User: The target is a BON domain-containing protein from Niabella: MIAFAAFVFALPACKGKSDADIKKDVDTKLATNPDFSGLTSDVKDGAVTITGTVKDDATKTAVDPAVKEVKGVKSVINEATVPPPPPPRLLQQPTA

The starting antibody Fv, numbered sequentially along each chain, is: VH: QVQLKESGPGLVAPSQSLSITCTVSGFSLTSYVVNWIRQPPGKGLEWLGMINRFGSTNYNSALKSRLSITKDNSKSQVFLKMNSLQTDDTARYYCARPGDSIKGPYILAYWGQGTLVTVSA VL: DIQMTQTTSSLSASLGDRVTISCRASHDIYYFLNWYQQKPDGTLKLLIYYAYNLKSGVPSRFSGSGSGTDYSLTISNLEQEDVATYFCQQSYHKPTTFGGGTKLEIK

This is the structural model for those sequences.
């Protein structure tokens, strides 16, 4: 008669992946790279916010595509911090 | 003016649970992470865990099975609970938060005074 | 976990001296090294963050140096109020970890 089974199967698609499931998968993805070990994820309505620290700008830039690979992620807000550059050698004055 | 203040039980028997409250003022818990640190008498500092502005927690893996950090944003309070206390859990317990913007969540610019918890039979 | 070692557990110096406190990490921490002062009453203050940056309100006689695994805190023109225990901290990897502390006393 009707595609009644299609409506039942559409319920999972309408429900979507929970924010908790997305967070679990994002955290698993972050754990694959030791350079991401200082990061924490938070997920709301498929938007992932990344906080914490990374060693340099290149590492920060690598976070977004890694997180976007996770199914259910709609957007990434990258709030990872990077330390300021070290002082110039003259100011460090390694030797007189 | 940013302030954090710990309030705890003082003396607790072994095998019981510890509950400490960090009451904050001068900032919102929706804007800053709060960390918990302890110091056994005559020893160094040990990070216990943190709760971020979203309510997500991270724990020191050595203690994770016994720790729970929660908060009430409207009361400006952060709660530390630790189960199955032993005498080596005797320490001064601190809450602390990072500085403003780009400083990172574990760089602890503001500290409470700490509260001493003694675990003794 | 990254272990932080302060091999000097205590030191004694005179008013006006320059002292240097060393801190070593078991792994490269890429300048994620912070220094704290703990007064005898147990109160803690951040002095230096990211190895070199003086926290606002901290006297300029405090300075930080180092890279890689080896870092130092220098206090010039030692004053009576500098009687404290000094801790280094790495904030690169979870869990963040602290050195064992260096207690500074003034003769």

Reply: None of these binders has been made or assayed, so every structure and binding effect is a prediction.

User: Is heavy phenylalanine 54 to arginine, with heavy asparagine 58 to glutamine, affinity-enhancing, affinity-reducing or neutral?

Reply: Affinity-reducing, by prediction. Heavy Arg54 keeps the phenylalanine's contacts with target Asp42 and Thr49 and adds a salt bridge to Asp42. Heavy Gln58 rests against target Thr40 without the asparagine's hydrogen bond. The new charge pair may not repay the lost ring or bond.

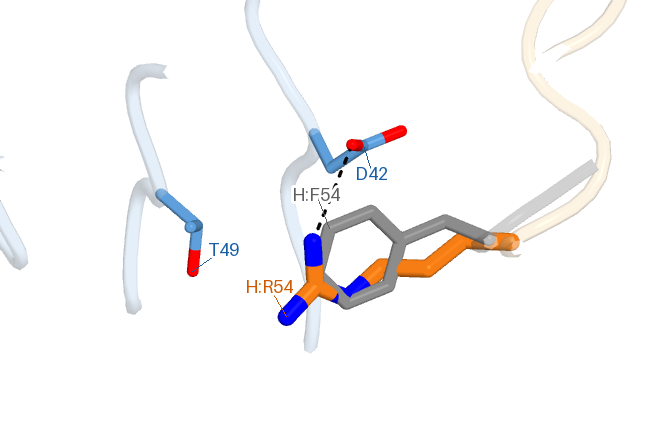
Heavy phenylalanine 54 to arginine by target Asp42 and Thr49, with the old side chain gray, the new orange and the target blue. Throughout, dashed lines are the polar contacts of just the one model drawn; only those that persist from model to model count as bonds in the text.

User: Is heavy arginine 53 to tyrosine, with light tyrosine 92 to threonine, an improvement or a regression over the incumbent, the best design so far?

Reply: A large predicted regression. Heavy Arg53 normally forms a salt bridge with target Glu79, and light Tyr92 lies against target Lys55. The mutant cannot be placed reliably, so its contacts are unknown.

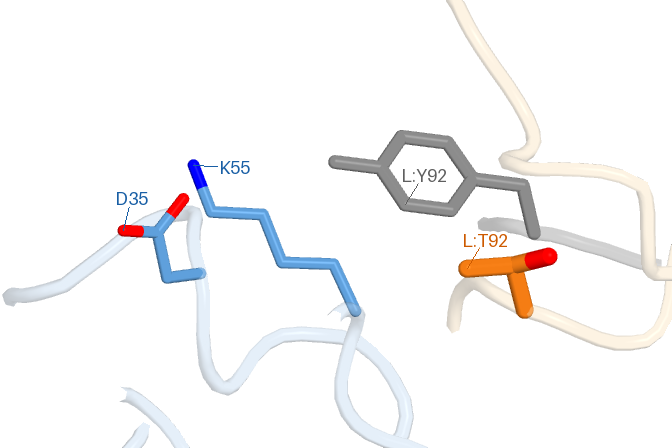
Light tyrosine 92 to threonine, with target Asp35 and Lys55.

User: Is light tyrosine 30 to arginine, with light asparagine 53 to glycine, tolerated without loss of affinity?

Reply: No, predicted affinity falls sharply. Light Arg30 replaces a ring against target Lys55 with a positive charge, which probably repels it. Light Gly53 gives up a faint contact with target Pro84, and light Lys94 loses its hydrogen bond to the target Leu39 backbone. Either substitution could contribute.

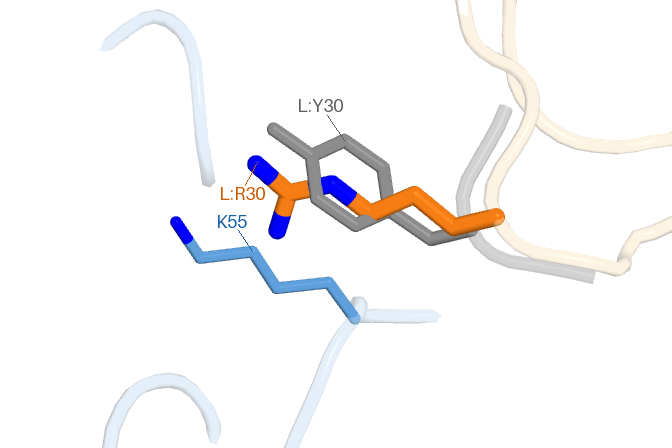
Light tyrosine 30 to arginine, with target Lys55.

User: What would you anticipate from light tyrosine 30 to glycine with light phenylalanine 32 to isoleucine?

Reply: Essentially no change in predicted binding. Both positions let go of target Lys55, and light Ile32 keeps target Thr53 and Pro83 but loses Val54. Light Tyr31 gains contact with target Pro83, perhaps compensating.

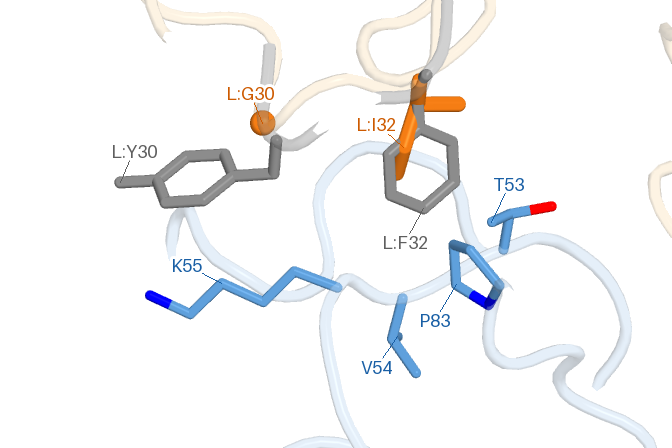
Light tyrosine 30 to glycine and phenylalanine 32 to isoleucine, with target Thr53, Val54, Lys55 and Pro83.

User: Does heavy serine 56 to leucine, with light histidine 93 to threonine, lose or gain affinity?

Reply: It is predicted to lose a great deal. In the incumbent, heavy Ser56 hydrogen-bonds to target Asp42 and light His93 to target Ser37. Leucine's side chain cannot make such a bond, but the mutant's placement is too uncertain to show what changes.

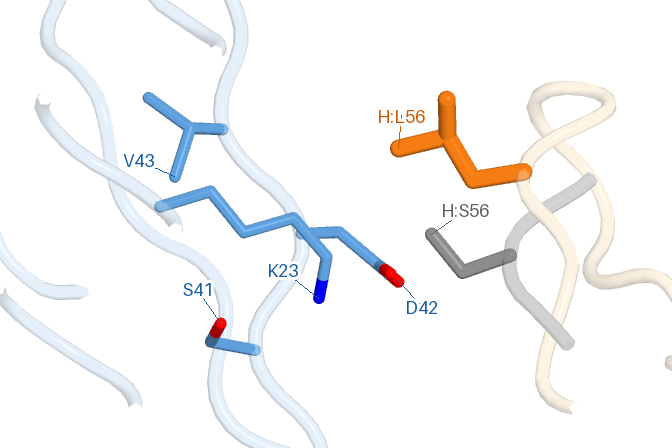
Heavy serine 56 to leucine, with target Lys23, Ser41, Asp42 and Val43.

User: How would you categorise heavy isoleucine 102 to tyrosine with light tyrosine 30 to alanine?

Reply: Affinity-neutral, as modelled. Heavy position 102 only grazes target Thr81 with either side chain. Light Ala30 loses the contact with target Lys55, which appears dispensable in this setting.

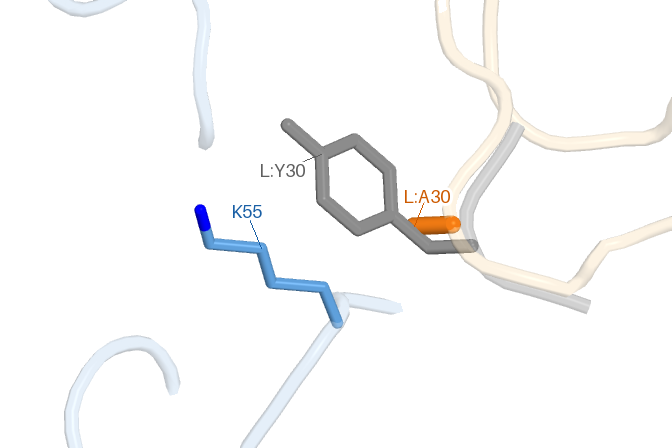
Light tyrosine 30 to alanine, with target Lys55.

User: Is heavy glycine 99 to aspartate an improvement or a regression?

Reply: Neither; it is predicted to perform on par. This CDR-H3 position makes no lasting contact with the target before or after, which may be why the charge matters little.

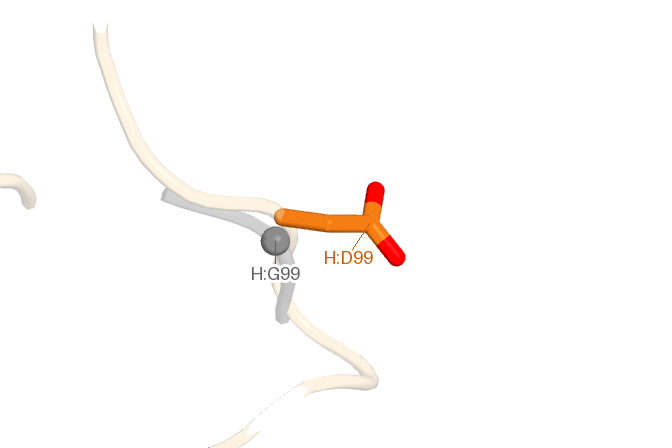
Heavy glycine 99 to aspartate, with no target residue close enough to draw.

User: Is light asparagine 53 to alanine, with light serine 91 to aspartate, tolerated?

Reply: No, computed affinity drops steeply. Light Ala53 no longer brushes target Pro84, and light position 91 trades a marginal contact with target Thr53 for one with Gly38. The binder shifts, and light Tyr52 gains a hydrogen bond to the target Pro84 backbone. The new carboxylate may be hard to accommodate, but these contacts hardly explain the loss.

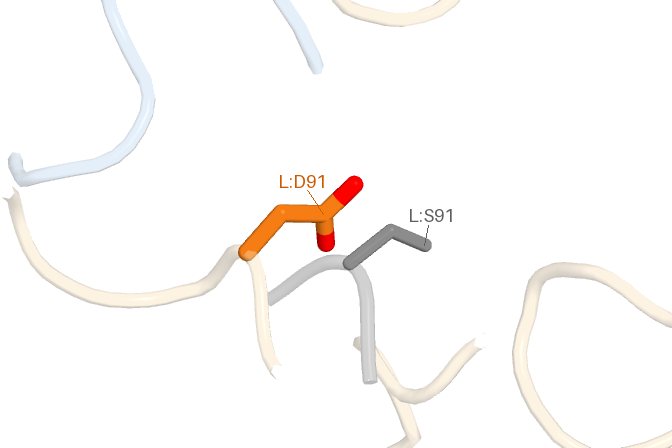
Light serine 91 to aspartate, with no target residue close enough to draw.

User: What would you expect from heavy asparagine 52 to glutamate with heavy proline 105 to glutamate?

Reply: Essentially no predicted change. Heavy Glu52 hydrogen-bonds to target Thr40 instead of Asp42, whose like charge now sits close by. Heavy Glu105 exchanges the proline's contact with target Gly52 for hydrogen bonds to Thr40 and Thr51. The backbones of heavy Arg53 and Phe54 gain bonds to target Asp42, while heavy Asn58 loses target Thr40 and heavy Phe54 loses target Thr49. Gains and costs seem to cancel.

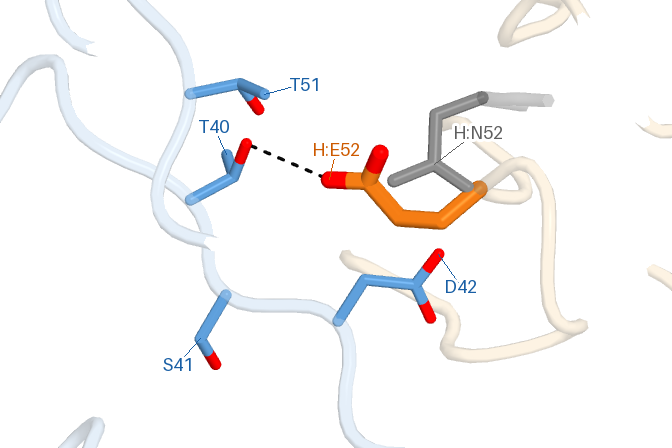
Heavy asparagine 52 to glutamate, with target Thr40, Ser41, Asp42 and Thr51.

User: Does heavy tyrosine 106 to glycine, with light asparagine 53 to tyrosine, lose or gain affinity?

Reply: It gains predicted affinity, and this double mutant replaces the starting design as the incumbent. Where asparagine only skims target Pro84, light Tyr53 lies against Pro84 and Pro87 and hydrogen-bonds to the Pro85 backbone. Aromatic rings stack well on prolines, a plausible source of the gain, though heavy Gly106, which drops a faint contact with target Gly38, may contribute.

Elsewhere, the light Tyr92 backbone bonds to target Thr53, light Lys94 bonds to target Thr40, and light Phe32 trades target Lys55 for Val82.

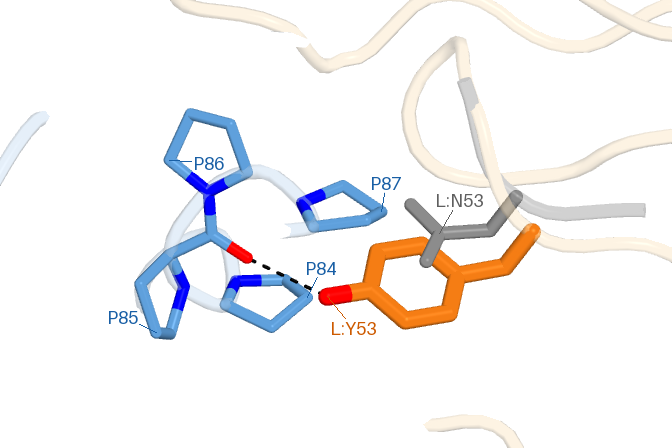
Light asparagine 53 to tyrosine, with target Pro84, Pro85, Pro86 and Pro87.

User: How would you categorise light proline 95 to histidine?

Reply: Affinity-enhancing, by prediction, so it joins the incumbent. Neither residue holds a steady contact with the target, and neighbouring light Lys94 loses its bond to target Thr40. The contacts do not explain this gain.

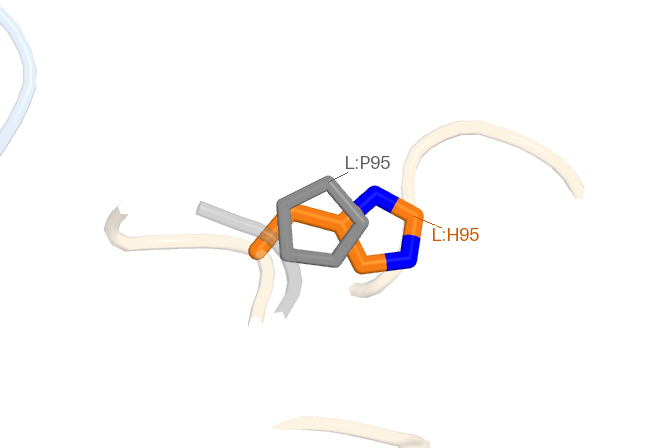
Light proline 95 to histidine, with no target residue close enough to draw.

User: Is heavy glycine 104 to asparagine an improvement or a regression?

Reply: Neither; modelled binding is level, and the incumbent stays. The glycine grazes target Thr81, whereas heavy Asn104 settles against target Thr53 with no evident benefit.

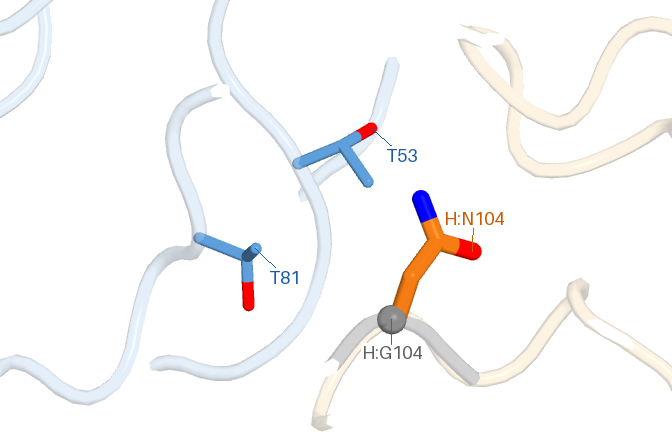
Heavy glycine 104 to asparagine, with target Thr53 and Thr81.

User: Is heavy arginine 53 to tyrosine, with light tyrosine 52 to serine, tolerated?

Reply: No, predicted affinity is lost. Heavy Tyr53 offers target Glu79 a hydrogen bond in place of a salt bridge. Light Ser52 scarcely reaches target Pro87, whereas the tyrosine covers Pro86 and Pro87. Losing either the charge pair or the ring could be responsible.

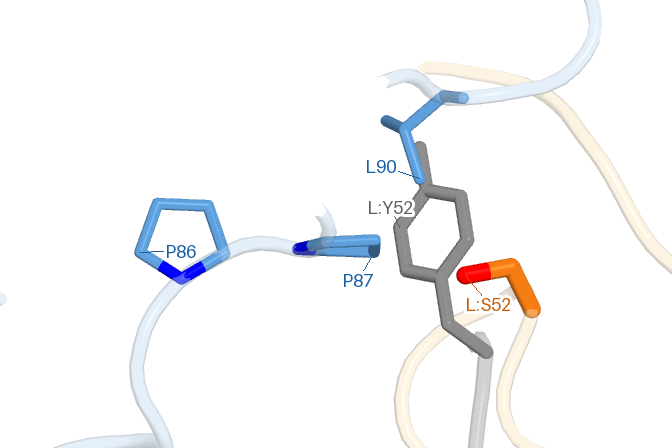
Light tyrosine 52 to serine, with target Pro86, Pro87 and Leu90.

User: What would you anticipate from light tyrosine 92 to proline?

Reply: A decline in predicted binding. Light Tyr92 lies against target Val54 and Lys55 and bonds through its backbone to Thr53. Proline only brushes target Gly38 and Thr53. It lacks both the aromatic ring and a backbone NH, and either absence may matter.

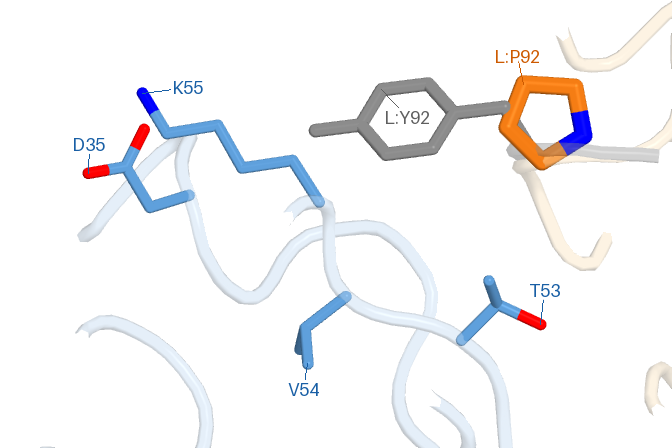
Light tyrosine 92 to proline, with target Asp35, Thr53, Val54 and Lys55.

User: Does light tyrosine 30 to glycine, on its own, lose or gain affinity?

Reply: It loses computed affinity. Light Gly30 leaves target Lys55, which light Phe32 picks up. Light Tyr92 also loses its bond to target Thr53 and its contact with Val54, and light His93 its bond to target Ser37. Since the earlier pairs containing glycine or alanine here are neutral, the ring's value seems to depend on context, perhaps through support of CDR-L3.

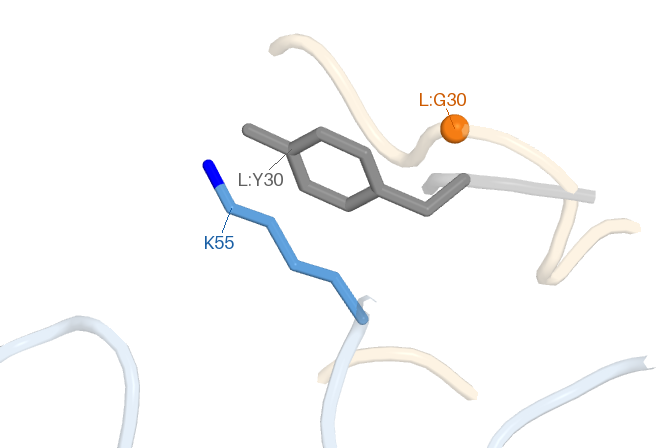
Light tyrosine 30 to glycine, with target Lys55.

User: How would you categorise light tyrosine 50 to asparagine?

Reply: Affinity-neutral, in the predictions. The tyrosine spans target Pro83 and Pro84, while light Asn50 keeps only Pro84. A large ring appears optional here.

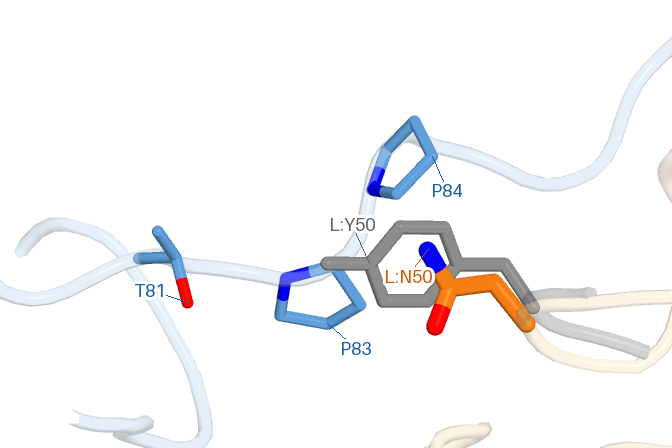
Light tyrosine 50 to asparagine, with target Thr81, Pro83 and Pro84.

User: Is light tyrosine 31 to phenylalanine an improvement or a regression?

Reply: Neither; expected binding matches the incumbent's. Without its hydroxyl, the ring leaves target Pro86 and just touches Pro83, suggesting that the original contact contributes little.

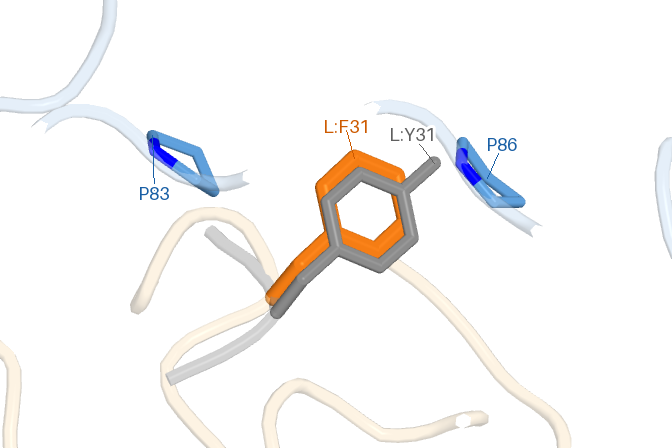
Light tyrosine 31 to phenylalanine, with target Pro83 and Pro86.

User: Is light tyrosine 53 to valine, with light tyrosine 92 to glutamate, tolerated?

Reply: No, modelled affinity falls. Light Val53 loses target Pro84, Pro85 and Pro87, although light Tyr52 takes over the bond to the Pro85 backbone. Light Glu92 keeps the backbone bond to target Thr53 but leaves Val54 and Lys55, and light His93 loses its bond to target Ser37. Lost aromatic packing at either site is a likely cause.

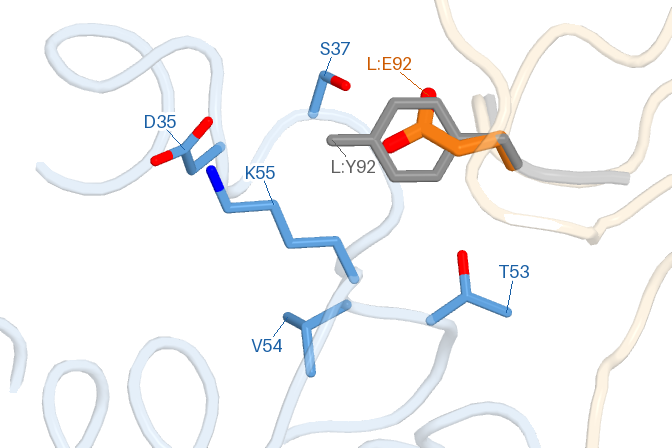
Light tyrosine 92 to glutamate, with target Asp35, Ser37, Thr53, Val54 and Lys55.

User: Which design is best overall?

Reply: The one carrying heavy tyrosine 106 to glycine, light asparagine 53 to tyrosine and light proline 95 to histidine. It is predicted to bind far better than the start, with a confidently modelled interface.

Its sequence is: VH: QVQLKESGPGLVAPSQSLSITCTVSGFSLTSYVVNWIRQPPGKGLEWLGMINRFGSTNYNSALKSRLSITKDNSKSQVFLKMNSLQTDDTARYYCARPGDSIKGPGILAYWGQGTLVTVSA VL: DIQMTQTTSSLSASLGDRVTISCRASHDIYYFLNWYQQKPDGTLKLLIYYAYYLKSGVPSRFSGSGSGTDYSLTISNLEQEDVATYFCQQSYHKHTTFGGGTKLEIK

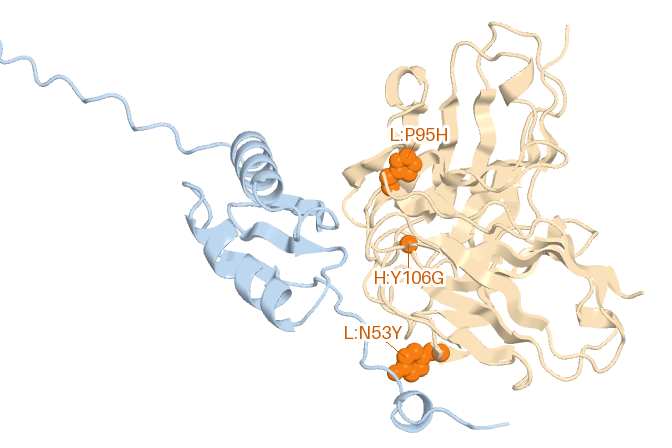
The whole final complex, with the target pale blue, the binder pale orange and the side chains that differ from the start as orange spheres.

User: What does this target want from a binder?

Reply: The predictions favor aromatic rings along target Pro83 to Pro87, particularly light Tyr53 and Tyr52, although the evidence for both comes from paired substitutions. They also favor light Tyr92 against target Val54 and Lys55 and, in the final design, light Tyr30 beside Lys55. Histidine is preferred to proline at light position 95, for unclear reasons, while light positions 31 and 50 accept phenylalanine and asparagine respectively.

On the polar surface, again judging from pairs, they favor keeping positively charged heavy Arg53 for target Glu79 and aromatic heavy Phe54 over target Asp42 and Thr49. Hydrogen-bonding side chains complete the interface: heavy Ser56 for target Asp42, heavy Asn58 for target Thr40 and light His93 for target Ser37.

They argue against stripping the rings from light positions 52, 53 and 92. More tentatively, they disfavor a positive charge beside target Lys55, aspartate at light position 91 and leucine at heavy position 56.